# Substitutions in a minibinder against an HxlR-type helix-turn-helix protein

The binder covers a surface of a Streptomyces HTH hxlR-type domain-containing protein formed by helices, strands and an arginine-bearing loop. Basic and aromatic side chains line much of it. All structures and binding outcomes here are computed rather than measured.

Target sequence: MEDQSKHRDPEAMAHCPVALSLDVVGTRSTLIIVREAFFGTRRFGDFAERVGIGEAATAARLKDLVASGLMEKVPYQEPGQRKRYEYQLTDKGLGLFHAIMSLRDWGETWLSGSRVTPWRFAHRDCGAEVHTVARCTAGHDVHLDEFTAVRQTERPTAAPDTHN

Starting binder sequence: SEEEFLKNFKKLFKKFGGSGQKAEAYLIKELGYSEEQVDEMEKKAYEKWLKKNPDSLADLSDFLDGHPNYITYIQQ

Structure prediction before any mutation:
């Protein structure tokens, strides 16, 4: 792969989308909380118990996730009980599901050795394993040796067969 | 009174298998306490807890969810 770093301004790269993402979810406990929310964890007490970082850290991470717009606090009331509040992923937070899936797969492949890992994604209807793939907007599966980095001065247009 | 509230909550908390929410609902529905009376007890417990945990960013709702038997902070 040819070195692309000669043409990048370091100050501009501080705002690259990867760096921006890490500013929000680059702490281990923050991303583990997001993972728990994908599994349906919603209550503060359950987050604190299941993530294992203590109540103070859990509160700080959930507050940051709400402030960043990845989660929101919503009212919750079961029949015969007083109203309480729970945390839910927003659409912005739900947008991380591909990243969670990719991290799971990478960690299983390279870090787990021969251990059976505790969970995987499956398609609800057919039961087959679900994994991420890279696909260009023209519909091709794209492997690592087929990528190129392109300097961006404006947002790309839609796929070639789509016009507006 | 506060003492009567605490006695009733403690009994109901045990009766409902460790649910503060069910205990509170019963206090209001069956024992005639107002929502405001329960709210004031929740806030009192939270304020006492926060005094001992001043760096916590947990709000009242987080506190209640993590400490379903919150009256223990009033009794200490």
């Amino acid at each position: 792969m040819e070195d692309q770093s000669k043409h990048r301004d370091p100050e501009a790269m501080a705002h690259c989308p990867v760096a921006l993402s890490l500013d929000v979810v680059g702490t281990r406990s923050t991303l583990i909380i997001v993972r728990e929310a994908f599994f349906g964890t919603r209550r503060f007490g359950d987050f604190a118990e299941r993530v294992g970082i203590g109540e103070a850290a859990t509160a700080a991470r959930l507050k940051d996730l709400v402030a960043s717009g990845l989660m929101e606090k919503v009212p919750y009331q079961e029949p015969g009980q007083r109203k309480r509040y729970e945390y839910q992923l927003t659409d912005k937070g739900l947008g991380l599901f591909h990243a969670i899936m990719s991290l799971r797969d990478w960690g299983e492949t390279w870090l787990s050795g021969s251990r059976v890992t505790p969970w995987r994604f499956a398609h609800r209807d057919c039961g087959a394993e679900v994994h991420t793939v890279a696909r260009c907007t023209a519909g091709h599966d794209v492997h690592l040796d087929e990528f190129t980095a392109v300097r961006q001065t404006e947002r790309p247009t839609a796929a070639p067969d789509t016009h507006n | 009174s506060e003492e009567e509230f605490l006695k009733n909550f403690k009994k109901l908390f045990k009766k409902f298998g460790g649910s503060g929410q069910k205990a509170e609902a019963y206090l209001i529905k069956e024992l005639g306490y107002s929502e405001e009376q329960v709210d004031e007890m929740e806030k009192k417990a939270y304020e006492k807890w926060l005094k001992k945990n001043p760096d916590s960013l947990a709000d009242l709702s987080d506190f209640l969810d993590g400490h379903p038997n919150y009256i223990t902070y009033i009794q200490q």

Every substitution is in the binder. Each variant is made from and compared with the template, the best design so far.

## 1. Lysine 22 to glutamine

Lys22, in helix 2, rests against target Gln81. The variant is predicted to bind about as well, and the template stays. Gln22 only grazes Gln81, and binder Leu64 leaves target Arg84, suggesting that neither contact matters much.

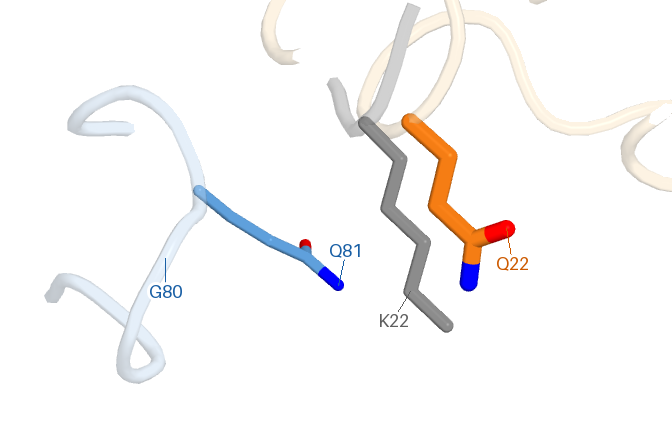
Lysine 22 to glutamine beside target Gly80 and Gln81, with the old side chain gray, the new one orange and target residues blue. Only one of the repeated predictions is pictured each time, with dashes for its possible hydrogen bonds; some don't hold up in repeat predictions, and the text doesn't count them.

## 2. Glutamate 24 to lysine

Glu24, in helix 2, forms salt bridges with target Arg82 and Arg84. The prediction strongly favors the template. No reliable pose emerges; the reversed charge probably repels both arginines.

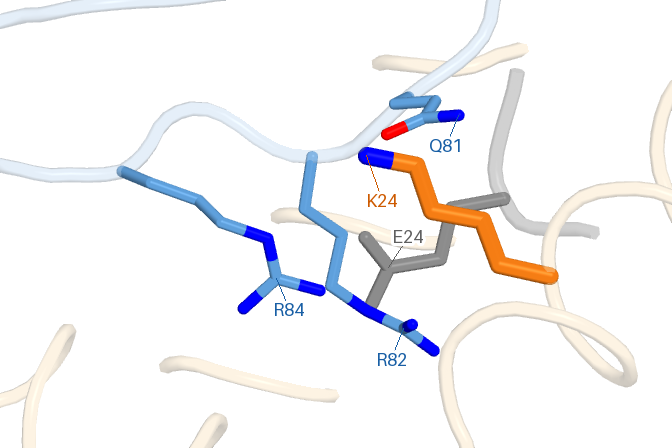
Glutamate 24 to lysine near target Gln81, Arg82 and Arg84.

## 3. Alanine 25 to serine, aspartate 65 to isoleucine

Ala25 brushes target Gly80 and Gln81. Asp65, in helix 4, pairs with target Arg43 and hydrogen-bonds to the backbone of Phe44 and Gly45. The substitutions are predicted to reduce affinity sharply and are dropped. The pose is uncertain. Isoleucine cannot hydrogen-bond through its side chain, a plausible cause, though Ser25 may contribute.

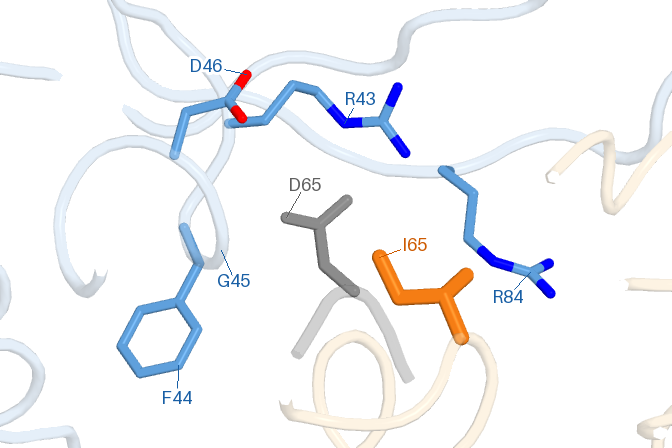
Aspartate 65 to isoleucine, laid onto the template's pose, near target Arg43, Phe44 and Gly45.

## 4. Alanine 58 to serine, aspartate 59 to serine

In the loop before helix 4, Ala58 lightly touches target Ala59, and Asp59 forms a salt bridge with target Lys73. The variant performs far worse than the template in the model, which cannot place it confidently. Losing the charge opposite Lys73 may be responsible, but the substitutions are not separated.

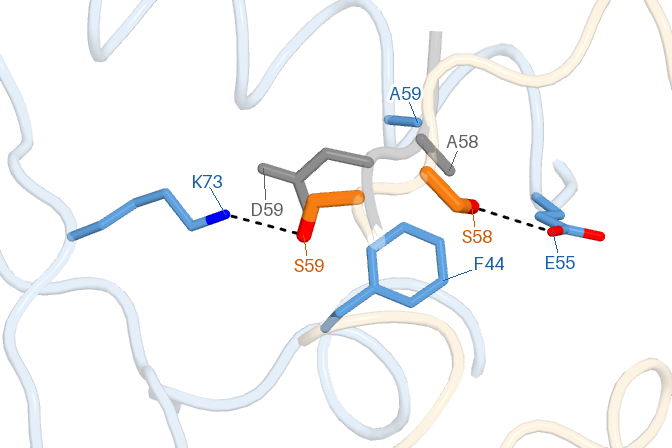
Serine substitutions at 58 and 59 near target Phe44, Glu55, Ala59 and Lys73.

## 5. Glutamate 24 to tyrosine, valine 38 to glutamine

Glu24 pairs with target Arg82 and Arg84, while Val38, in helix 3, lies against Arg82. Next to the template, the variant is expected to bind worse. Its pose is unresolved, but it presumably weakens both the charge pairing and the nonpolar packing around Arg82.

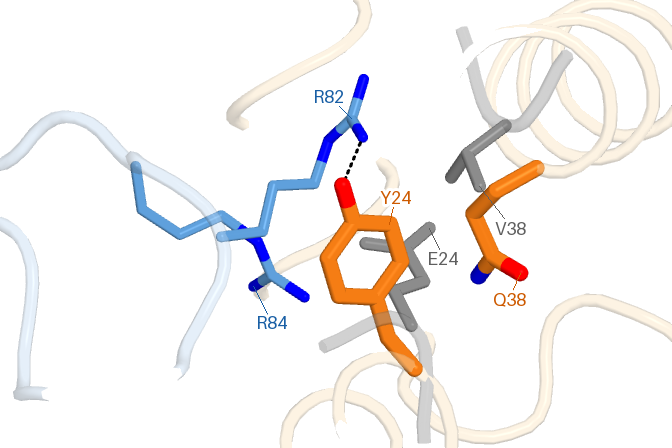
Glutamate 24 to tyrosine and valine 38 to glutamine near target Arg82 and Arg84.

## 6. Alanine 58 to aspartate

Ala58 makes only marginal contact with target Ala59. The variant likely loses to the template on predicted binding. With no dependable pose, contacts do not explain this; a carboxylate may be unwelcome near target Phe44 and Glu55.

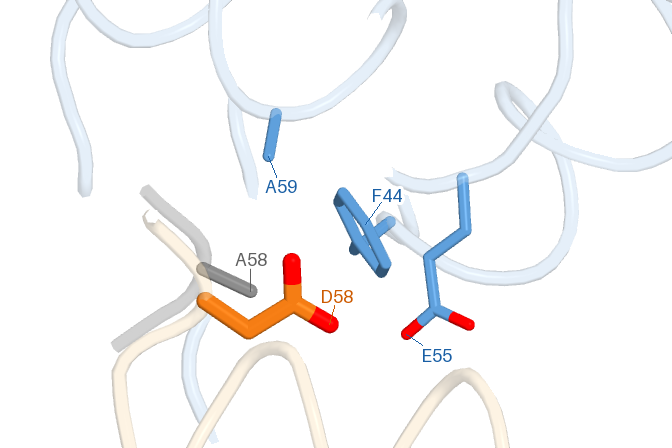
Alanine 58 to aspartate near target Phe44, Glu55 and Ala59.

## 7. Glutamine 21 to tryptophan, aspartate 62 to methionine

Gln21, in helix 2, hydrogen-bonds to target Arg43 and the Arg82 backbone. Asp62, in helix 4, contacts target Phe44, pairs with Lys73 and hydrogen-bonds to Tyr87. The variant is predicted to bind worse and is discarded. It has no clear pose, perhaps because larger, hydrophobic residues replace these polar contacts.

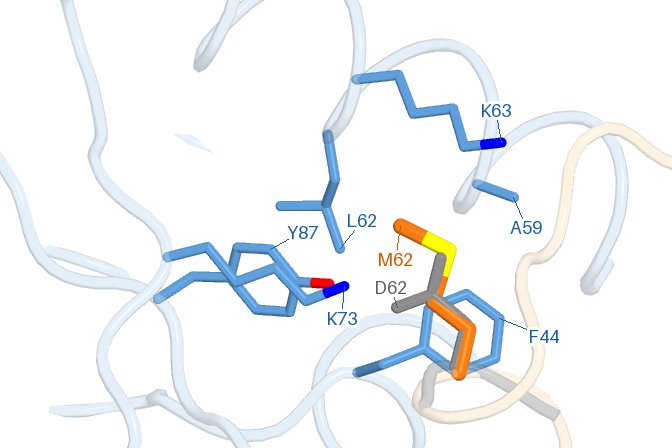
Aspartate 62 to methionine near target Phe44, Lys73 and Tyr87.

## 8. Aspartate 62 to isoleucine, aspartate 65 to leucine

These aspartates anchor helix 4 to target Lys73, Tyr87, Arg43 and the backbone of Phe44 and Gly45. The computed advantage goes to the template by a wide margin. The variant cannot be placed reliably; aliphatic side chains probably leave the target's polar groups without partners.

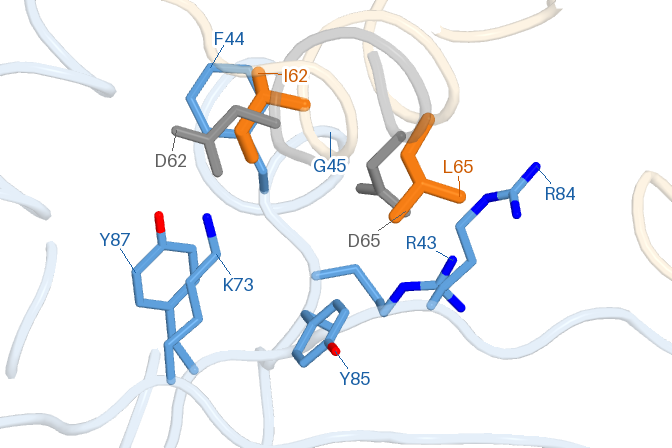
Aspartate 62 to isoleucine and aspartate 65 to leucine, laid onto the template's pose, near target Arg43, Phe44, Lys73 and Tyr87.

## 9. Leucine 57 to phenylalanine, aspartate 59 to glutamate

Loop residue Leu57 lies against target Ala60 and Lys63, and Asp59 pairs with target Lys73. The substitutions lower predicted affinity and are not kept. Phe57 additionally reaches target Ala59, and Glu59 retains the salt bridge, so the contacts leave the decline unexplained.

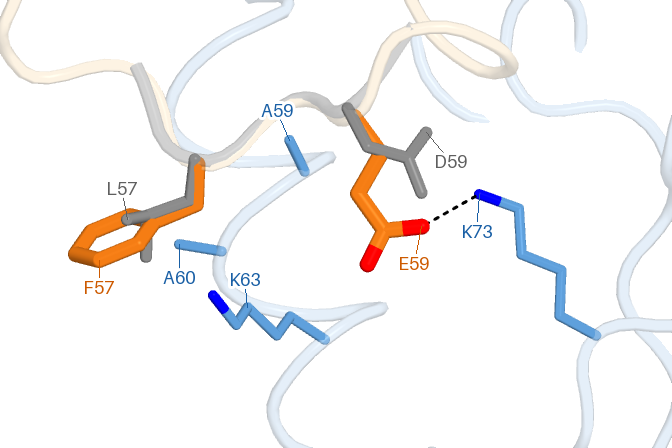
Leucine 57 to phenylalanine and aspartate 59 to glutamate near target Ala59, Ala60, Lys63 and Lys73.

## 10. Glycine 66 to alanine

Gly66, ending helix 4, skims target Phe44, Gly45 and Glu55. The variant outperforms the template in the model and replaces it. Ala66 settles against Phe44, while binder Leu64 leaves target Arg84. The methyl group probably fills a small gap and may also stabilize the helix.

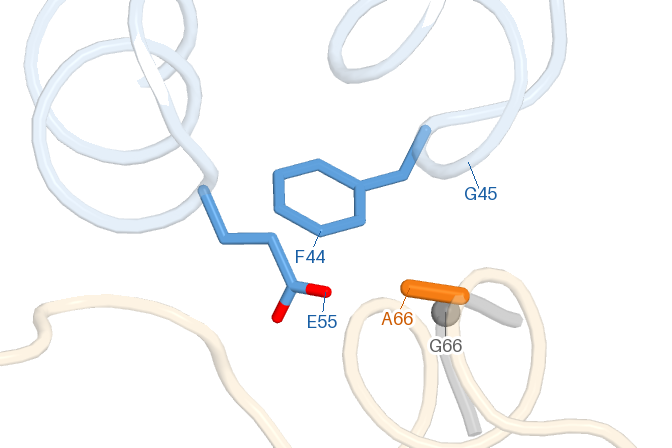
Glycine 66 to alanine near target Phe44, Gly45 and Glu55.

## 11. Valine 38 to lysine, glutamate 42 to lysine

In helix 3, Val38 contacts target Arg82, and Glu42 pairs with Arg82 and Arg84. The variant is expected to bind far worse than the template. No convincing pose is found, consistent with repulsion between the new lysines and these arginines.

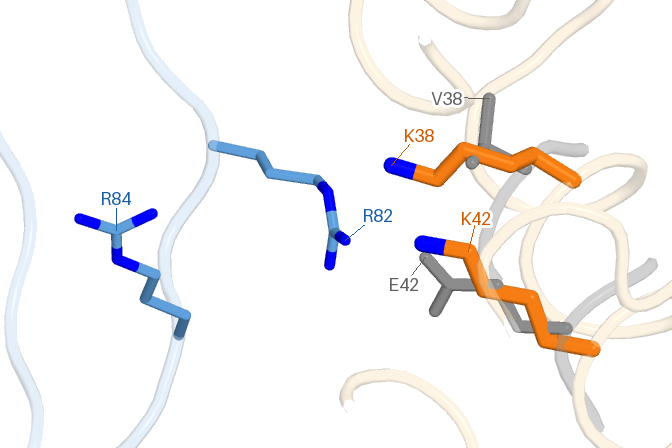
Lysine substitutions at 38 and 42 near target Arg82 and Arg84.

## 12. Isoleucine 28 to arginine

Ile28, in helix 2, packs against target Arg82. The variant likely trails the template in predicted binding. Arg28 hydrogen-bonds to the backbone of target Gly80 but brings positive charge close to Arg82. Binder Glu24 loses Arg82 and binder Glu42 loses Arg84, which apparently outweighs the packing gained elsewhere.

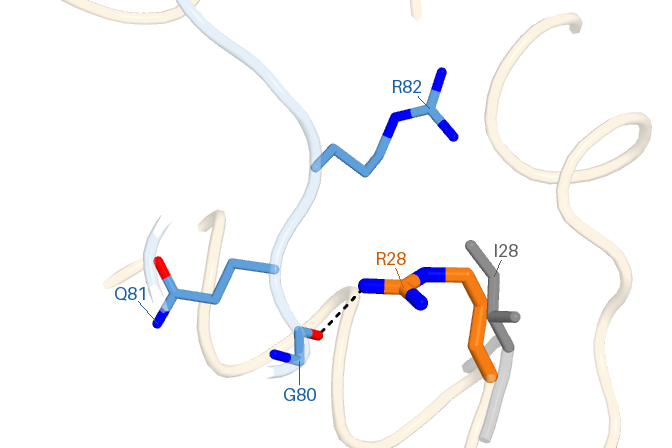
Isoleucine 28 to arginine near target Gly80, Gln81 and Arg82.

## 13. Leucine 57 to aspartate, serine 61 to asparagine

Leu57 contacts target Ala60 and Lys63, and Ser61, in helix 4, contacts target Tyr85. The variant is predicted to bind better and becomes the template. Asp57 keeps the packing, extends it to target Ala59 and forms a salt bridge with Lys63. Asn61 adds a hydrogen bond to the Tyr85 backbone. Either could explain the gain, which comes although binder Glu42 and Asp62 lose their salt bridges to target Arg84 and Lys73, respectively.

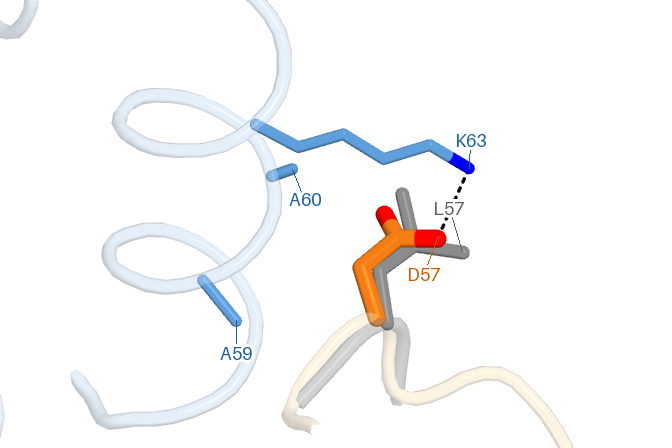
Leucine 57 to aspartate near target Ala59, Ala60 and Lys63.

## 14. Isoleucine 28 to valine, tryptophan 49 to leucine

Ile28 lies against target Arg82, and Trp49, in helix 3, grazes target Glu55. The prediction favors the template. Neither smaller residue holds a steady target contact. Valine may be too short to reach Arg82, or removing tryptophan may loosen the binder's fold.

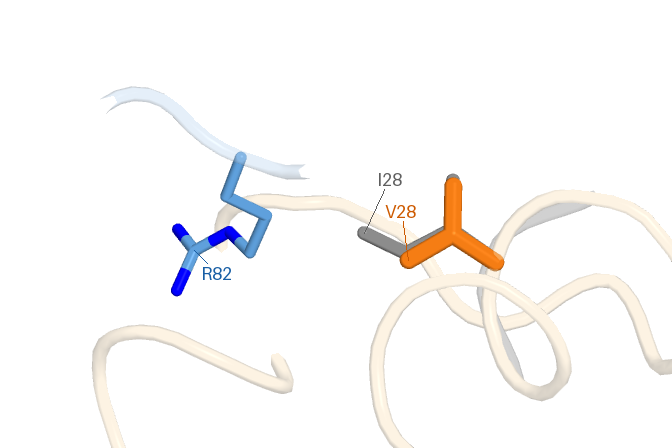
Isoleucine 28 to valine beside target Arg82.

## 15. Glutamine 21 to aspartate, aspartate 65 to serine

In the current template, Gln21 hydrogen-bonds to target Gln81 and contacts Arg84, while Asp65 hydrogen-bonds to the backbone of target Phe44 and Gly45. The substitutions raise predicted affinity and are carried forward. Asp21 rests on Gln81 and forms a salt bridge with Arg84, and binder Glu42 regains its own bridge to that arginine. Ser65 keeps the Gly45 hydrogen bond. Better charge pairing at Arg84 is a plausible cause, though neither substitution is tested alone.

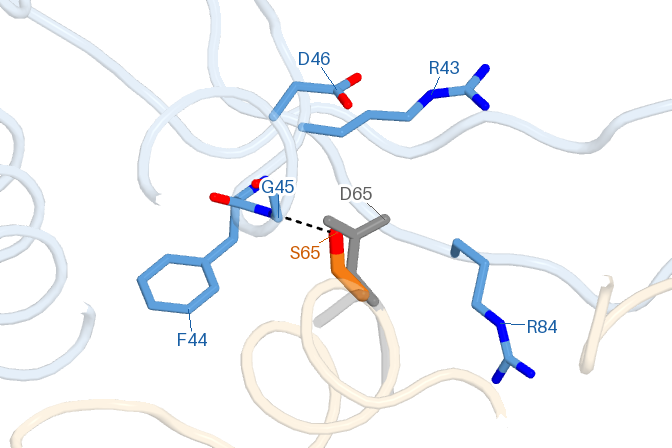
Aspartate 65 to serine near target Arg43, Phe44 and Gly45.

## 16. Isoleucine 28 to tryptophan, alanine 58 to glutamate

Ile28 contacts target Arg82, and Ala58 brushes target Phe44 and Ala59. In the model, the variant performs far worse than the template and lacks a trustworthy pose. Tryptophan may crowd Arg82, and glutamate may be as unsuitable at 58 as aspartate appears to be.

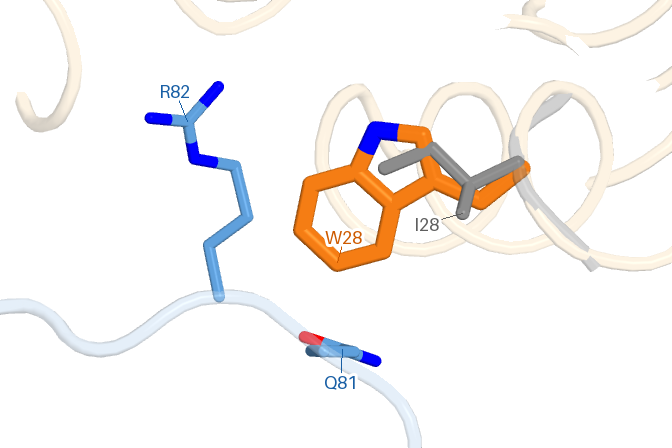
Isoleucine 28 to tryptophan near target Gln81 and Arg82.

## 17. Asparagine 61 to glutamate

Asn61 lies against target Tyr85 and hydrogen-bonds to its backbone. The variant is expected to bind worse than the template. Glu61 pairs with target Arg84, and binder Asp62 recovers target Lys73, but the backbone hydrogen bond disappears and binder Asp21 leaves target Gln81. That hydrogen bond may be worth more than the added salt bridges.

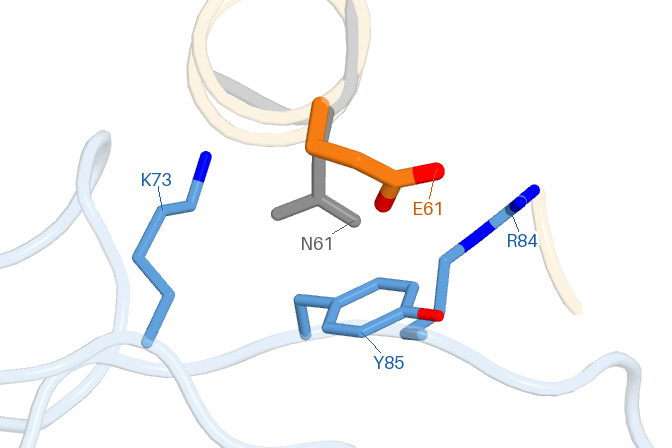
Asparagine 61 to glutamate near target Lys73, Arg84 and Tyr85.

## 18. Glutamate 24 to phenylalanine, alanine 66 to aspartate

Glu24 contacts target Arg82 and pairs with Arg84, and Ala66 rests on target Phe44. The variant likely loses heavily to the template on predicted binding. Phe24 keeps the packing but not the salt bridge. Asp66 lies against Phe44 and Gly45, near the like-charged target Glu55, and binder His67 loses its packing on Glu55. Either substitution could be responsible.

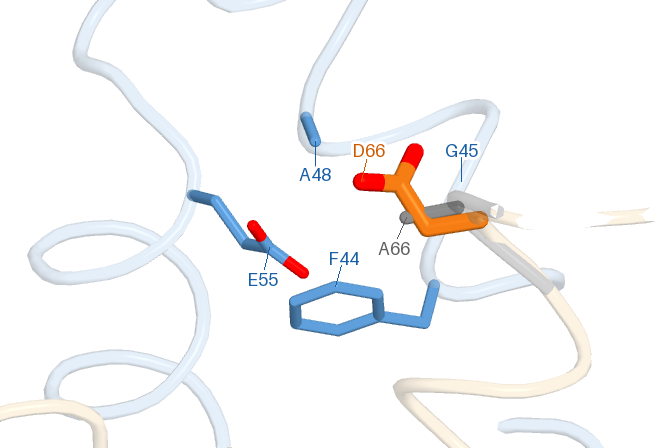
Alanine 66 to aspartate near target Phe44, Gly45, Ala48 and Glu55.

## The resulting design

The best design is variant 15, which differs from the start by Asp21, Asp57, Asn61, Ser65 and Ala66. It is predicted to bind far better than the starting binder, with a confidently modelled interface.

Final binder sequence: SEEEFLKNFKKLFKKFGGSGDKAEAYLIKELGYSEEQVDEMEKKAYEKWLKKNPDSDADLNDFLSAHPNYITYIQQ

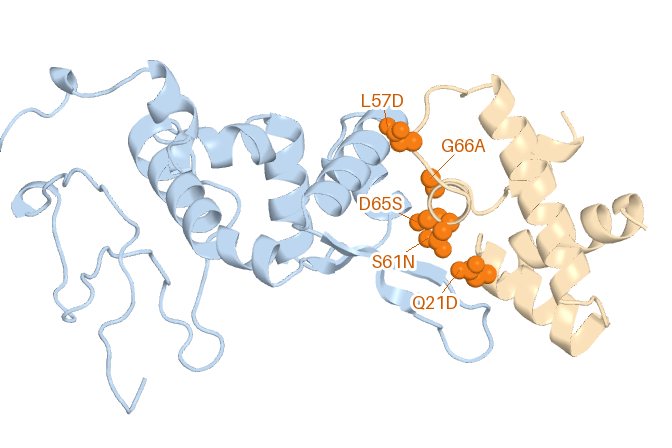
The final complex, with the target pale blue, the binder pale orange and side chains that differ from the start as orange spheres.

## What the predictions favor

The predictions favor an acidic cluster around target Arg82 and Arg84, supplied by binder Asp21, Glu24, Glu35, Asp39 and Glu42, with Ile28 and Val38 providing aliphatic packing against Arg82. In the binder's loop, aspartates at 57 and 59 meet target Lys63 and Lys73.

Helix 4 appears to need compact side chains, mostly polar. Binder Asn61 and Ser65 hydrogen-bond to the backbone of target Tyr85 and Gly45, Asp62 bonds to target Tyr87, and Ala66 fits against target Phe44. Just beyond, binder His67 hydrogen-bonds to target Glu55.

The predictions disfavor positive charge at binder positions 24, 28, 38 and 42, aromatic residues at 24, and large hydrophobic residues at 21, 62 and 65, although much of this evidence comes from paired substitutions. Acidic residues help only in particular places: variants carrying aspartate or glutamate at 58, glutamate at 61 or aspartate at 66 are all predicted to bind worse.